# Side-chain edits to a minibinder against a Coriobacteriales Tat signal domain protein

A loop valine, set between a glutamine and a glutamate, is the landmark of this site on the Tat pathway signal sequence domain protein from Coriobacteriales. Nearby lie an acidic helical stretch and strands bearing several nonpolar side chains.

Target sequence: MGNLTRRNFVLGSLGVASMFGLAACGGNATTESQELSQEEMLEQAEELDLEAFHEMDSENEAKAKQEYDGKIFRCTAIIGDINPTYVRVGQVILGQFCNTLCVELSEDELASLSKEQEITVCGKFQYVQVESRLVDAFIVE

Starting minibinder, 66 residues: SIEEEVKALSEEELIDVLEEINEDQGILRKRIAEAEEEGNEEDVAYYISELRESLNKKHDYLKIKQ

Here is the predicted structure of the unmutated complex.
């Protein structure tokens, strides 16, 4: 049983089961990048400024990818096109839908959406030429 | 220049142009998806370039009008 008691080893109070499972080769950094819970994603999330992203992307796609790809974001935006596997969200400026982002959500989440309403989502940024997306995403209450 | 072109438009004319741009983008997105399904890398690259230009044009029109 080593130096640890069963109370300490249970790790329920510390939430560290993933740490012990990954300490040999991946550690917390690998766990953070691959298997985050929704609450952990929300704690990590930065606010996504859609206008700033699209301005950077229009000027230098390589820089936009470097600055945004793989990061976790929270984004509040207007619902546009709702598709079976994703929703396109964005901003309305002068009555026009622009600065868009695709958000991959579950089928049940997508079925609950209505065009032109505001939504807050959280997900992992995946840079895609012309139309980037949030993956592993979920609606924030 | 594009700035002179946009400023010469009435608000109603600008809205009509923006709606046409949005429709063209929908068509371009469909063409990209079809080209990807066919494995036509040259067409994918071409339509992606066209969509980028369309997005930049829409952005510029909106920015200048404001």
């Amino acid at each position: 049983m080593g130096n640890l008691t069963r109370r300490n080893f249970v790790l329920g109070s510390l939430g560290v089961a993933s740490m012990f499972g990954l300490a040999a080769c991946g550690g917390n950094a690998t766990t953070e990048s691959q298997e985050l819970s929704q609450e952990e994603m929300l704690e990590q999330a930065e606010e996504l400024d859609l206008e700033a992203f699209h301005e950077m992307d229009s000027e230098n796609e390589a820089k936009a990818k470097q600055e945004y790809d793989g990061k976790i974001f929270r984004c509040t935006a207007i619902i546009g096109d709702i598709n079976p596997t994703y929703v396109r969200v964005g901003q309305v400026i002068l009555g026009q839908f622009c600065n868009t982002l695709c958000v991959e959500l579950s089928e049940d989440e997508l079925a609950s959406l209505s065009k032109e309403q505001e939504i807050t989502v959280c997900g992992k940024f995946q840079y895609v030429q012309v139309e980037s997306r949030l993956v592993d995403a979920f609606i924030v209450e | 220049s594009i700035e002179e072109e946009v400023k010469a438009l009435s608000e109603e004319e600008l809205i009509d142009v923006l709606e046409e741009i949005n429709e063209d983008q929908g068509i371009l997105r469909k063409r990209i998806a079809e080209a990807e399904e066919e494995g036509n890398e040259e067409d994918v690259a071409y339509y992606i370039s066209e969509l980028r230009e369309s997005l930049n044009k829409k952005h510029d029109y909106l920015k200048i009008k404001q």

All structures and effects on binding were computed rather than measured. Each mutant was built on the current lead, initially the starting design, and compared with it.

## 1. I48L

I48L was flagged as probably indistinguishable from the current lead in predicted binding. On binder helix 3, Ile48 had rested against target Gln129, whereas leucine lay against the neighbouring Val130. One packing contact apparently paid for the other, and the edit was set aside.

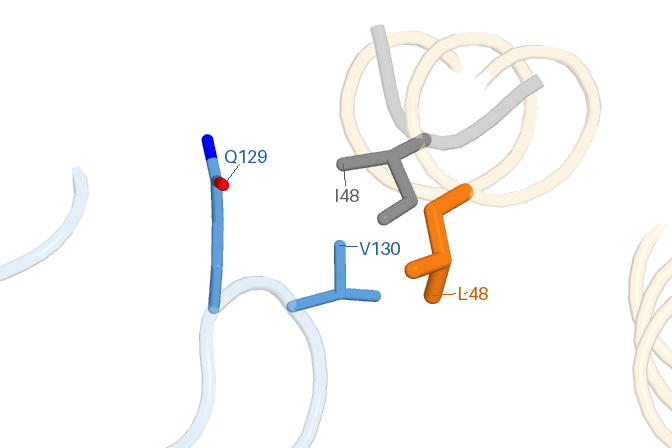
I48L is shown with the old side chain in gray, the new one in orange, and target Gln129 and Val130 in blue. In every panel, a dashed line is a polar contact in that particular model; the text goes by what most predictions agree on, which may be fewer bonds.

## 2. I48E+R52K

The I48E+R52K mutant formed a far tighter modelled complex than the current lead. Glu48 exchanged target Gln129 for Val130. Along helix 3, Arg52 had formed salt bridges to target Asp57 and Glu61 and touched Val130. Lysine kept Asp57 and Val130, lost Glu61, and lay against Gln129, hydrogen bonding to its backbone.

Binder Asn56 also reached target Ser58, while binder His59 met target His54 and hydrogen bonded to Asn99. The helix may have seated better, though this mutant alone could not apportion the credit. Both edits were carried forward.

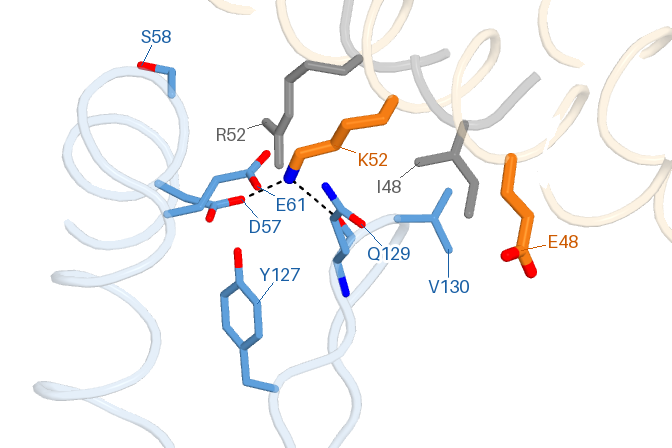
I48E+R52K is shown with target Asp57, Glu61, Gln129 and Val130.

## 3. R29E

Predicted binding worsened with R29E. On binder helix 2, Arg29 had paired with target Glu131 despite the nearby positive charge of target Arg88. With glutamate, the binder shifted and residue 29 met target Leu14 instead. Repulsion from Glu131 was a plausible cause. New contacts from binder Lys52 and Leu62 to target Glu61 and Ile93, respectively, did not compensate.

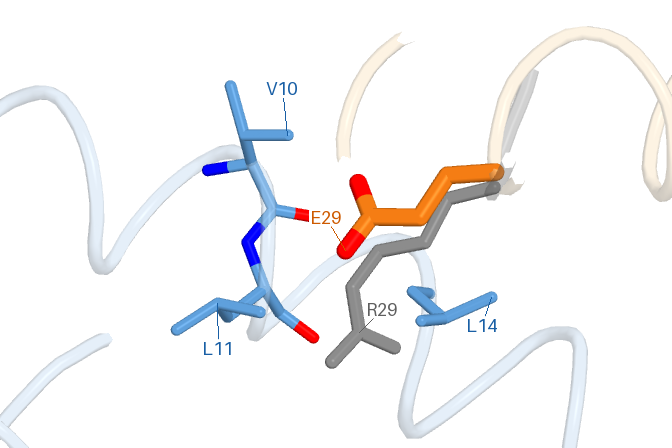
R29E is shown near target Val10, Leu11 and Leu14, with the old binder laid onto the new pose.

## 4. L18I

The binder bearing L18I was predicted to engage the target more tightly than the current lead did. Both side chains at this helix 2 position leaned on target Gln96. Elsewhere, binder Lys52 gained a salt bridge to target Glu61, and binder Lys65 reached target Leu94. Branching closer to the backbone may have adjusted how the helices sat. The edit was kept.

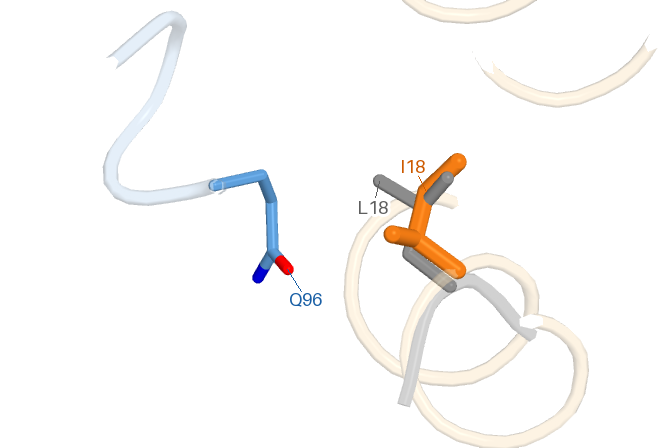
L18I is shown beside target Gln96.

## 5. K52Y

K52Y sharply decreased the binder's computed affinity. Tyrosine hydrogen bonded to target Asp57, Glu61 and Tyr127 and still touched Gln129 and Val130, but it gave up lysine's salt bridges and its bond to the Gln129 backbone. A bulky neutral ring seemed a poor substitute for a flexible cation beside this acidic patch, so Lys52 stayed.

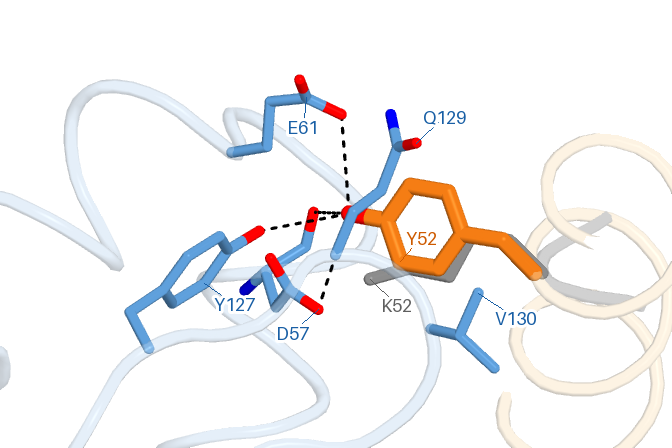
K52Y is shown among target Asp57, Glu61, Tyr127, Gln129 and Val130.

## 6. L14F

The predicted affinity conferred by L14F exceeded that of the current lead. Leu14, on binder helix 2, had only grazed target Leu94, and phenylalanine made no lasting target contact. Binder Lys52 also lost its bridge to target Glu61, and binder Lys58 its contact with target Cys98. The contacts did not explain the gain. Phe14 joined the current lead.

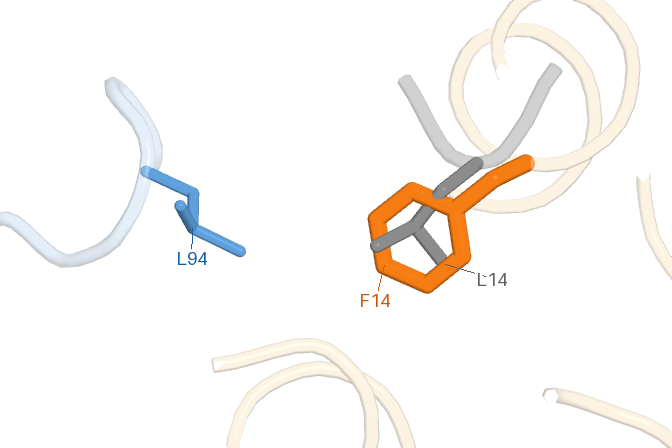
L14F is shown with target Leu94.

## 7. K65H

The prediction flagged K65H as probably looser than the current lead. Near the end of binder helix 3, lysine and histidine both lay against target Leu94, so the contacts offered no clear cause. Lysine's flexible hydrocarbon stem may have fitted the leucine better than a polar ring did, and it was retained.

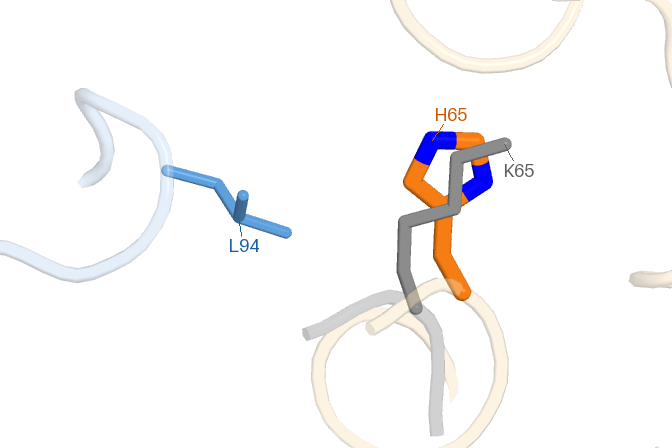
K65H is shown beside target Leu94.

## 8. L51M

The modelled complex with the L51M mutant was less tight than that with the current lead. Methionine preserved this helix 3 position's contact with target Val130, while binder Leu55 gained packing against Val130 and binder Lys52 against target Glu61. Leucine perhaps covered the valine with less loss of side-chain freedom. The edit was dropped.

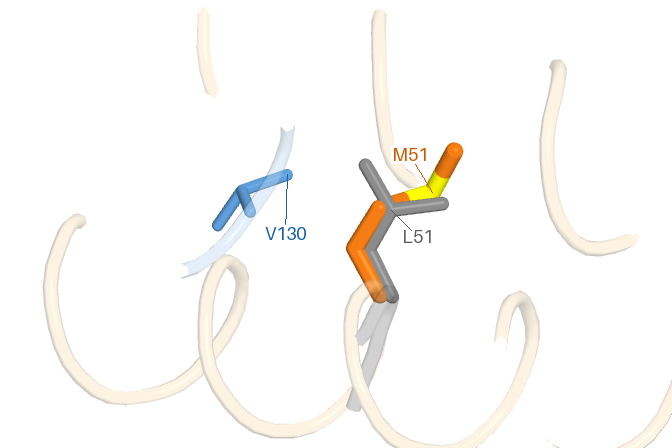
L51M is shown beside target Val130.

## 9. K58S

Computed binding worsened greatly with K58S. From binder helix 3, Lys58 had donated a hydrogen bond to the backbone of target Phe97, in a strand. Serine found no stable partner on the target, presumably because its hydroxyl could not span the gap. Lys58 stayed.

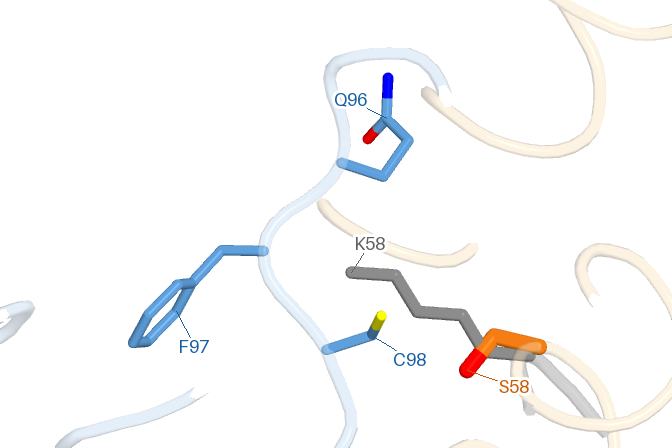
K58S is shown with target Gln96, Phe97 and Cys98.

## 10. R29K

The binder bearing R29K was expected to engage the target far less tightly than the current lead did. Arg29 had lain against target Arg88 and bridged to Glu131. Lysine held neither contact, and the binder moved. Positive charge alone was evidently insufficient. Arginine's flat guanidinium group can stack on another arginine while pairing with a carboxylate, which may be why it suited this spot.

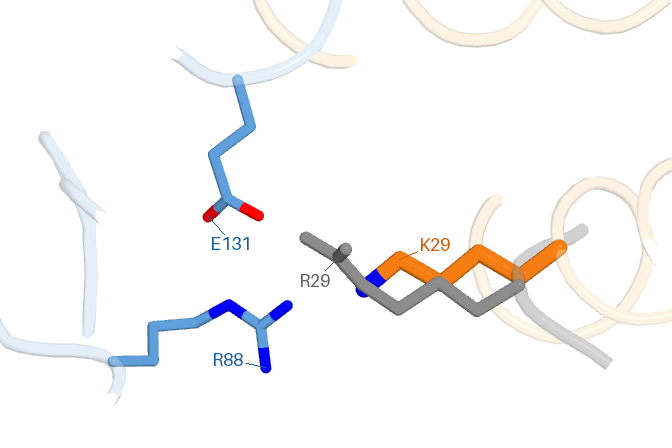
R29K is shown with target Arg88 and Glu131.

## 11. R29W

R29W decreased the binder's predicted affinity. Tryptophan settled against target Val130, giving up arginine's contacts with Arg88 and Glu131. That nonpolar packing may have softened the loss relative to lysine, but the ring could not supply a salt bridge. Arg29 remained.

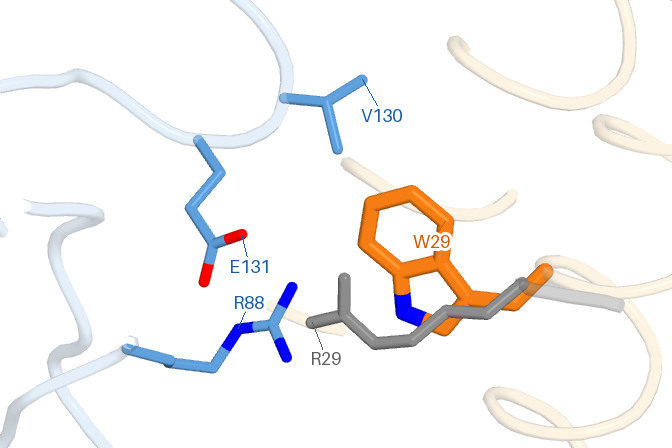
R29W is shown with target Arg88, Val130 and Glu131.

## 12. F14V

The computed affinity with F14V roughly equalled that of the current lead. Neither residue kept a consistent hold on the target, although binder Lys58 regained contact with target Cys98. An aromatic ring therefore seemed unnecessary at binder position 14. With no clear gain from valine, Phe14 stayed.

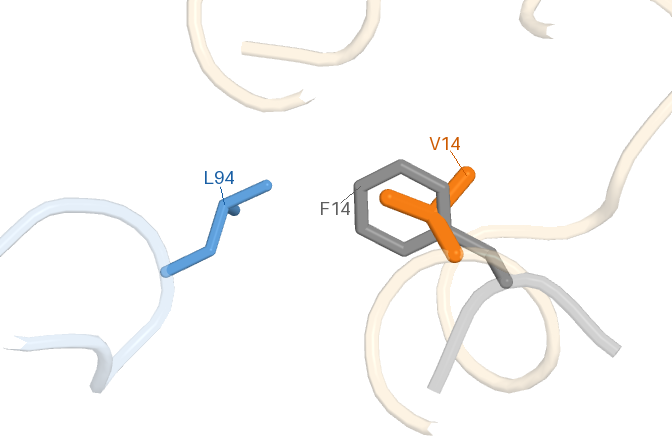
F14V is shown with target Leu94.

## 13. E48W+K63H

E48W+K63H was flagged as probably far looser than the current lead in modelled binding. Trp48 touched target Val130, as glutamate had. Farther along binder helix 3, Lys63 had formed a salt bridge with target Glu55, whereas histidine only brushed Glu51 and Glu55. The lost bridge, the change in bulk and charge at position 48, or both could have been responsible. Neither edit was kept.

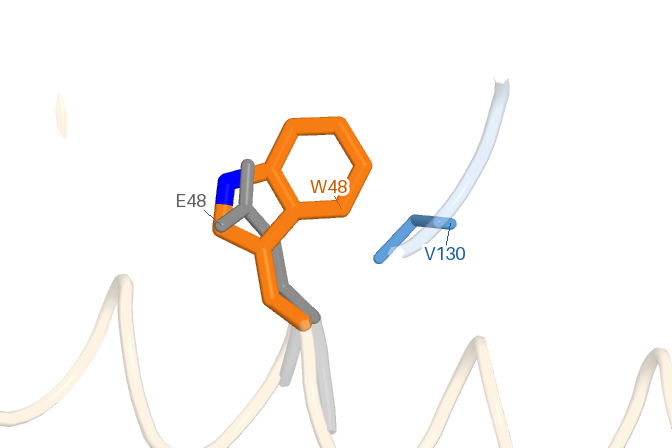
The E48W edit is shown beside target Val130.

## 14. K52R

The K52R mutant formed a looser predicted complex than the current lead. Arginine bridged to both target Asp57 and Glu61 and hydrogen bonded to the Asp57 and Gln129 backbones, but lost lysine's packing against Gln129 and Val130. A close fit to that loop apparently mattered more than extra polar bonds. This reversion, which was not kept, suggested that R52K had contributed to the gain in mutant 2.

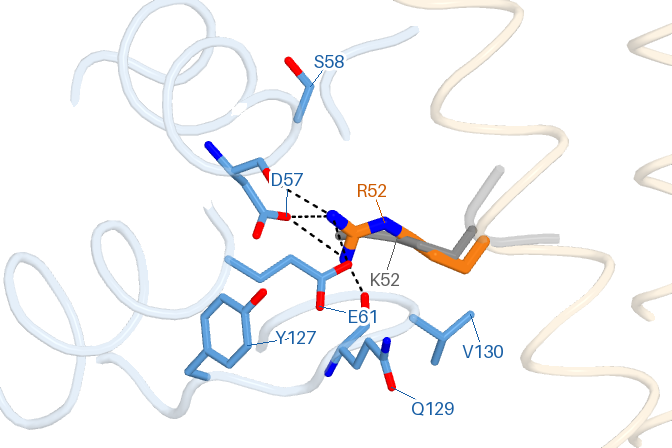
K52R is shown with target Asp57, Glu61, Gln129 and Val130.

## 15. L55V

Modelled binding fell steeply with L55V. Leu55, on binder helix 3, had made only glancing contact with target Val130 and Glu131, and valine lost even that. So small a change hardly explained the drop. Valine's shorter reach or lower helix propensity may have contributed, and leucine was retained.

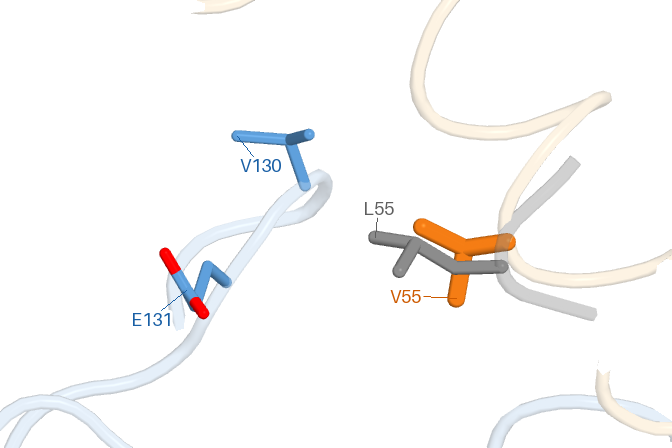
L55V is shown with target Val130 and Glu131.

## 16. E48R

The binder bearing E48R was predicted to hold the target far less tightly than the current lead did. Arginine traded glutamate's contact with target Val130 for a hydrogen bond to the Gln129 backbone. Binder Lys52 lost its own bond to that backbone and paired with target Glu61, while binder Lys63 lost packing against target Glu55. A second cation one turn from Lys52 may have displaced it, so Glu48 stayed.

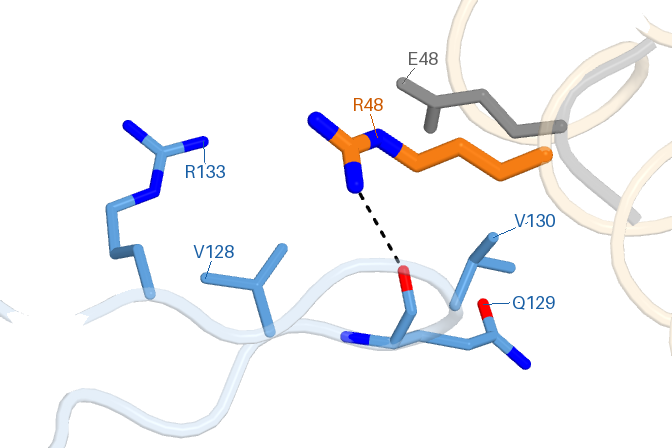
E48R is shown with target Val128, Gln129, Val130 and Arg133.

## 17. L62F

L62F greatly decreased the binder's expected affinity. Leu62, on helix 3, had nestled among target Leu94, Gln96 and Cys98. Phenylalanine exchanged Cys98 for Ile93, and binder Lys65 lost target Leu94. The ring was probably too bulky for this patch, and a new salt bridge from binder Lys63 to target Glu59 did not rescue the edit.

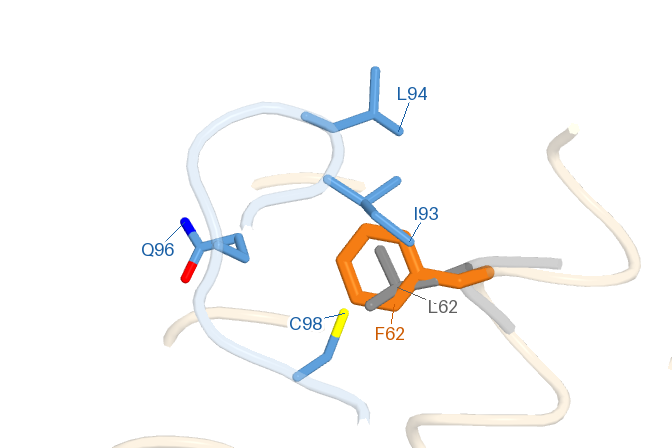
L62F is shown among target Ile93, Leu94, Gln96 and Cys98.

## 18. K58T

The predicted affinity conferred by K58T trailed that of the current lead. Threonine lost lysine's hydrogen bond to the target Phe97 backbone and only skimmed Cys98, while binder Leu62 gained target Ile93. The penalty was milder than with serine, but both results pointed to a need for lysine's reach.

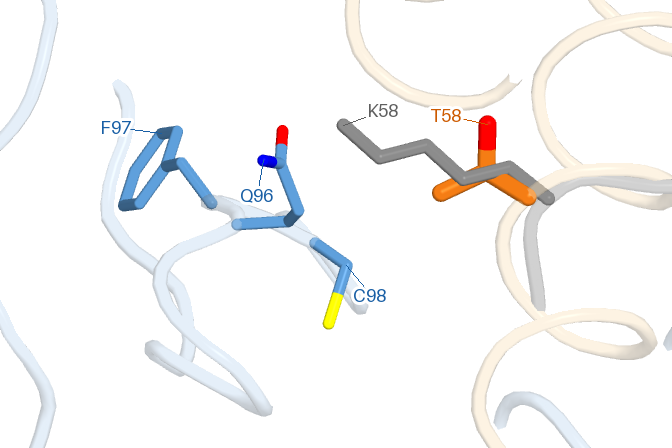
K58T is shown with target Gln96, Phe97 and Cys98.

## The final design and what the target wants

The best design carried L14F+L18I+I48E+R52K. It had a confidently modelled interface and was predicted to bind far more tightly than the start.

Final sequence: SIEEEVKALSEEEFIDVIEEINEDQGILRKRIAEAEEEGNEEDVAYYESELKESLNKKHDYLKIKQ

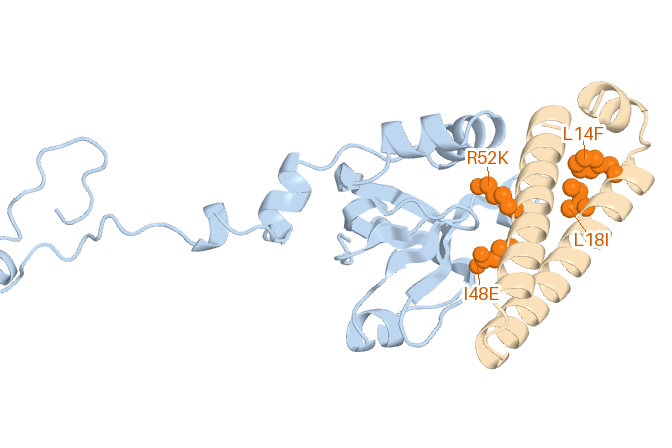
The whole final complex is shown with the target in pale blue, the binder in pale orange, and side chains that differ from the start as orange spheres.

The predictions favored an interface carried mainly by binder helix 3. Around target Val130, they preferred leucines at binder positions 51 and 55, glutamate at 48, and a lysine at 52 that linked the loop to target Asp57. Along the target strands, they favored binder Lys58 reaching the Phe97 backbone, with binder Leu62 and Lys65 against target Leu94. Binder Lys63 paired with target Glu55, though it was never edited alone.

On binder helix 2, the predictions favored arginine at 29, facing target Arg88 and Glu131, and isoleucine at 18, against target Gln96. Position 14 accepted phenylalanine or valine. The binder changes they disfavored were shorter side chains at 55 or 58, rings at 52, 62 or 65, methionine at 51, arginine at 48, and swaps between lysine and arginine at 29 or 52, even though those preserved the charge.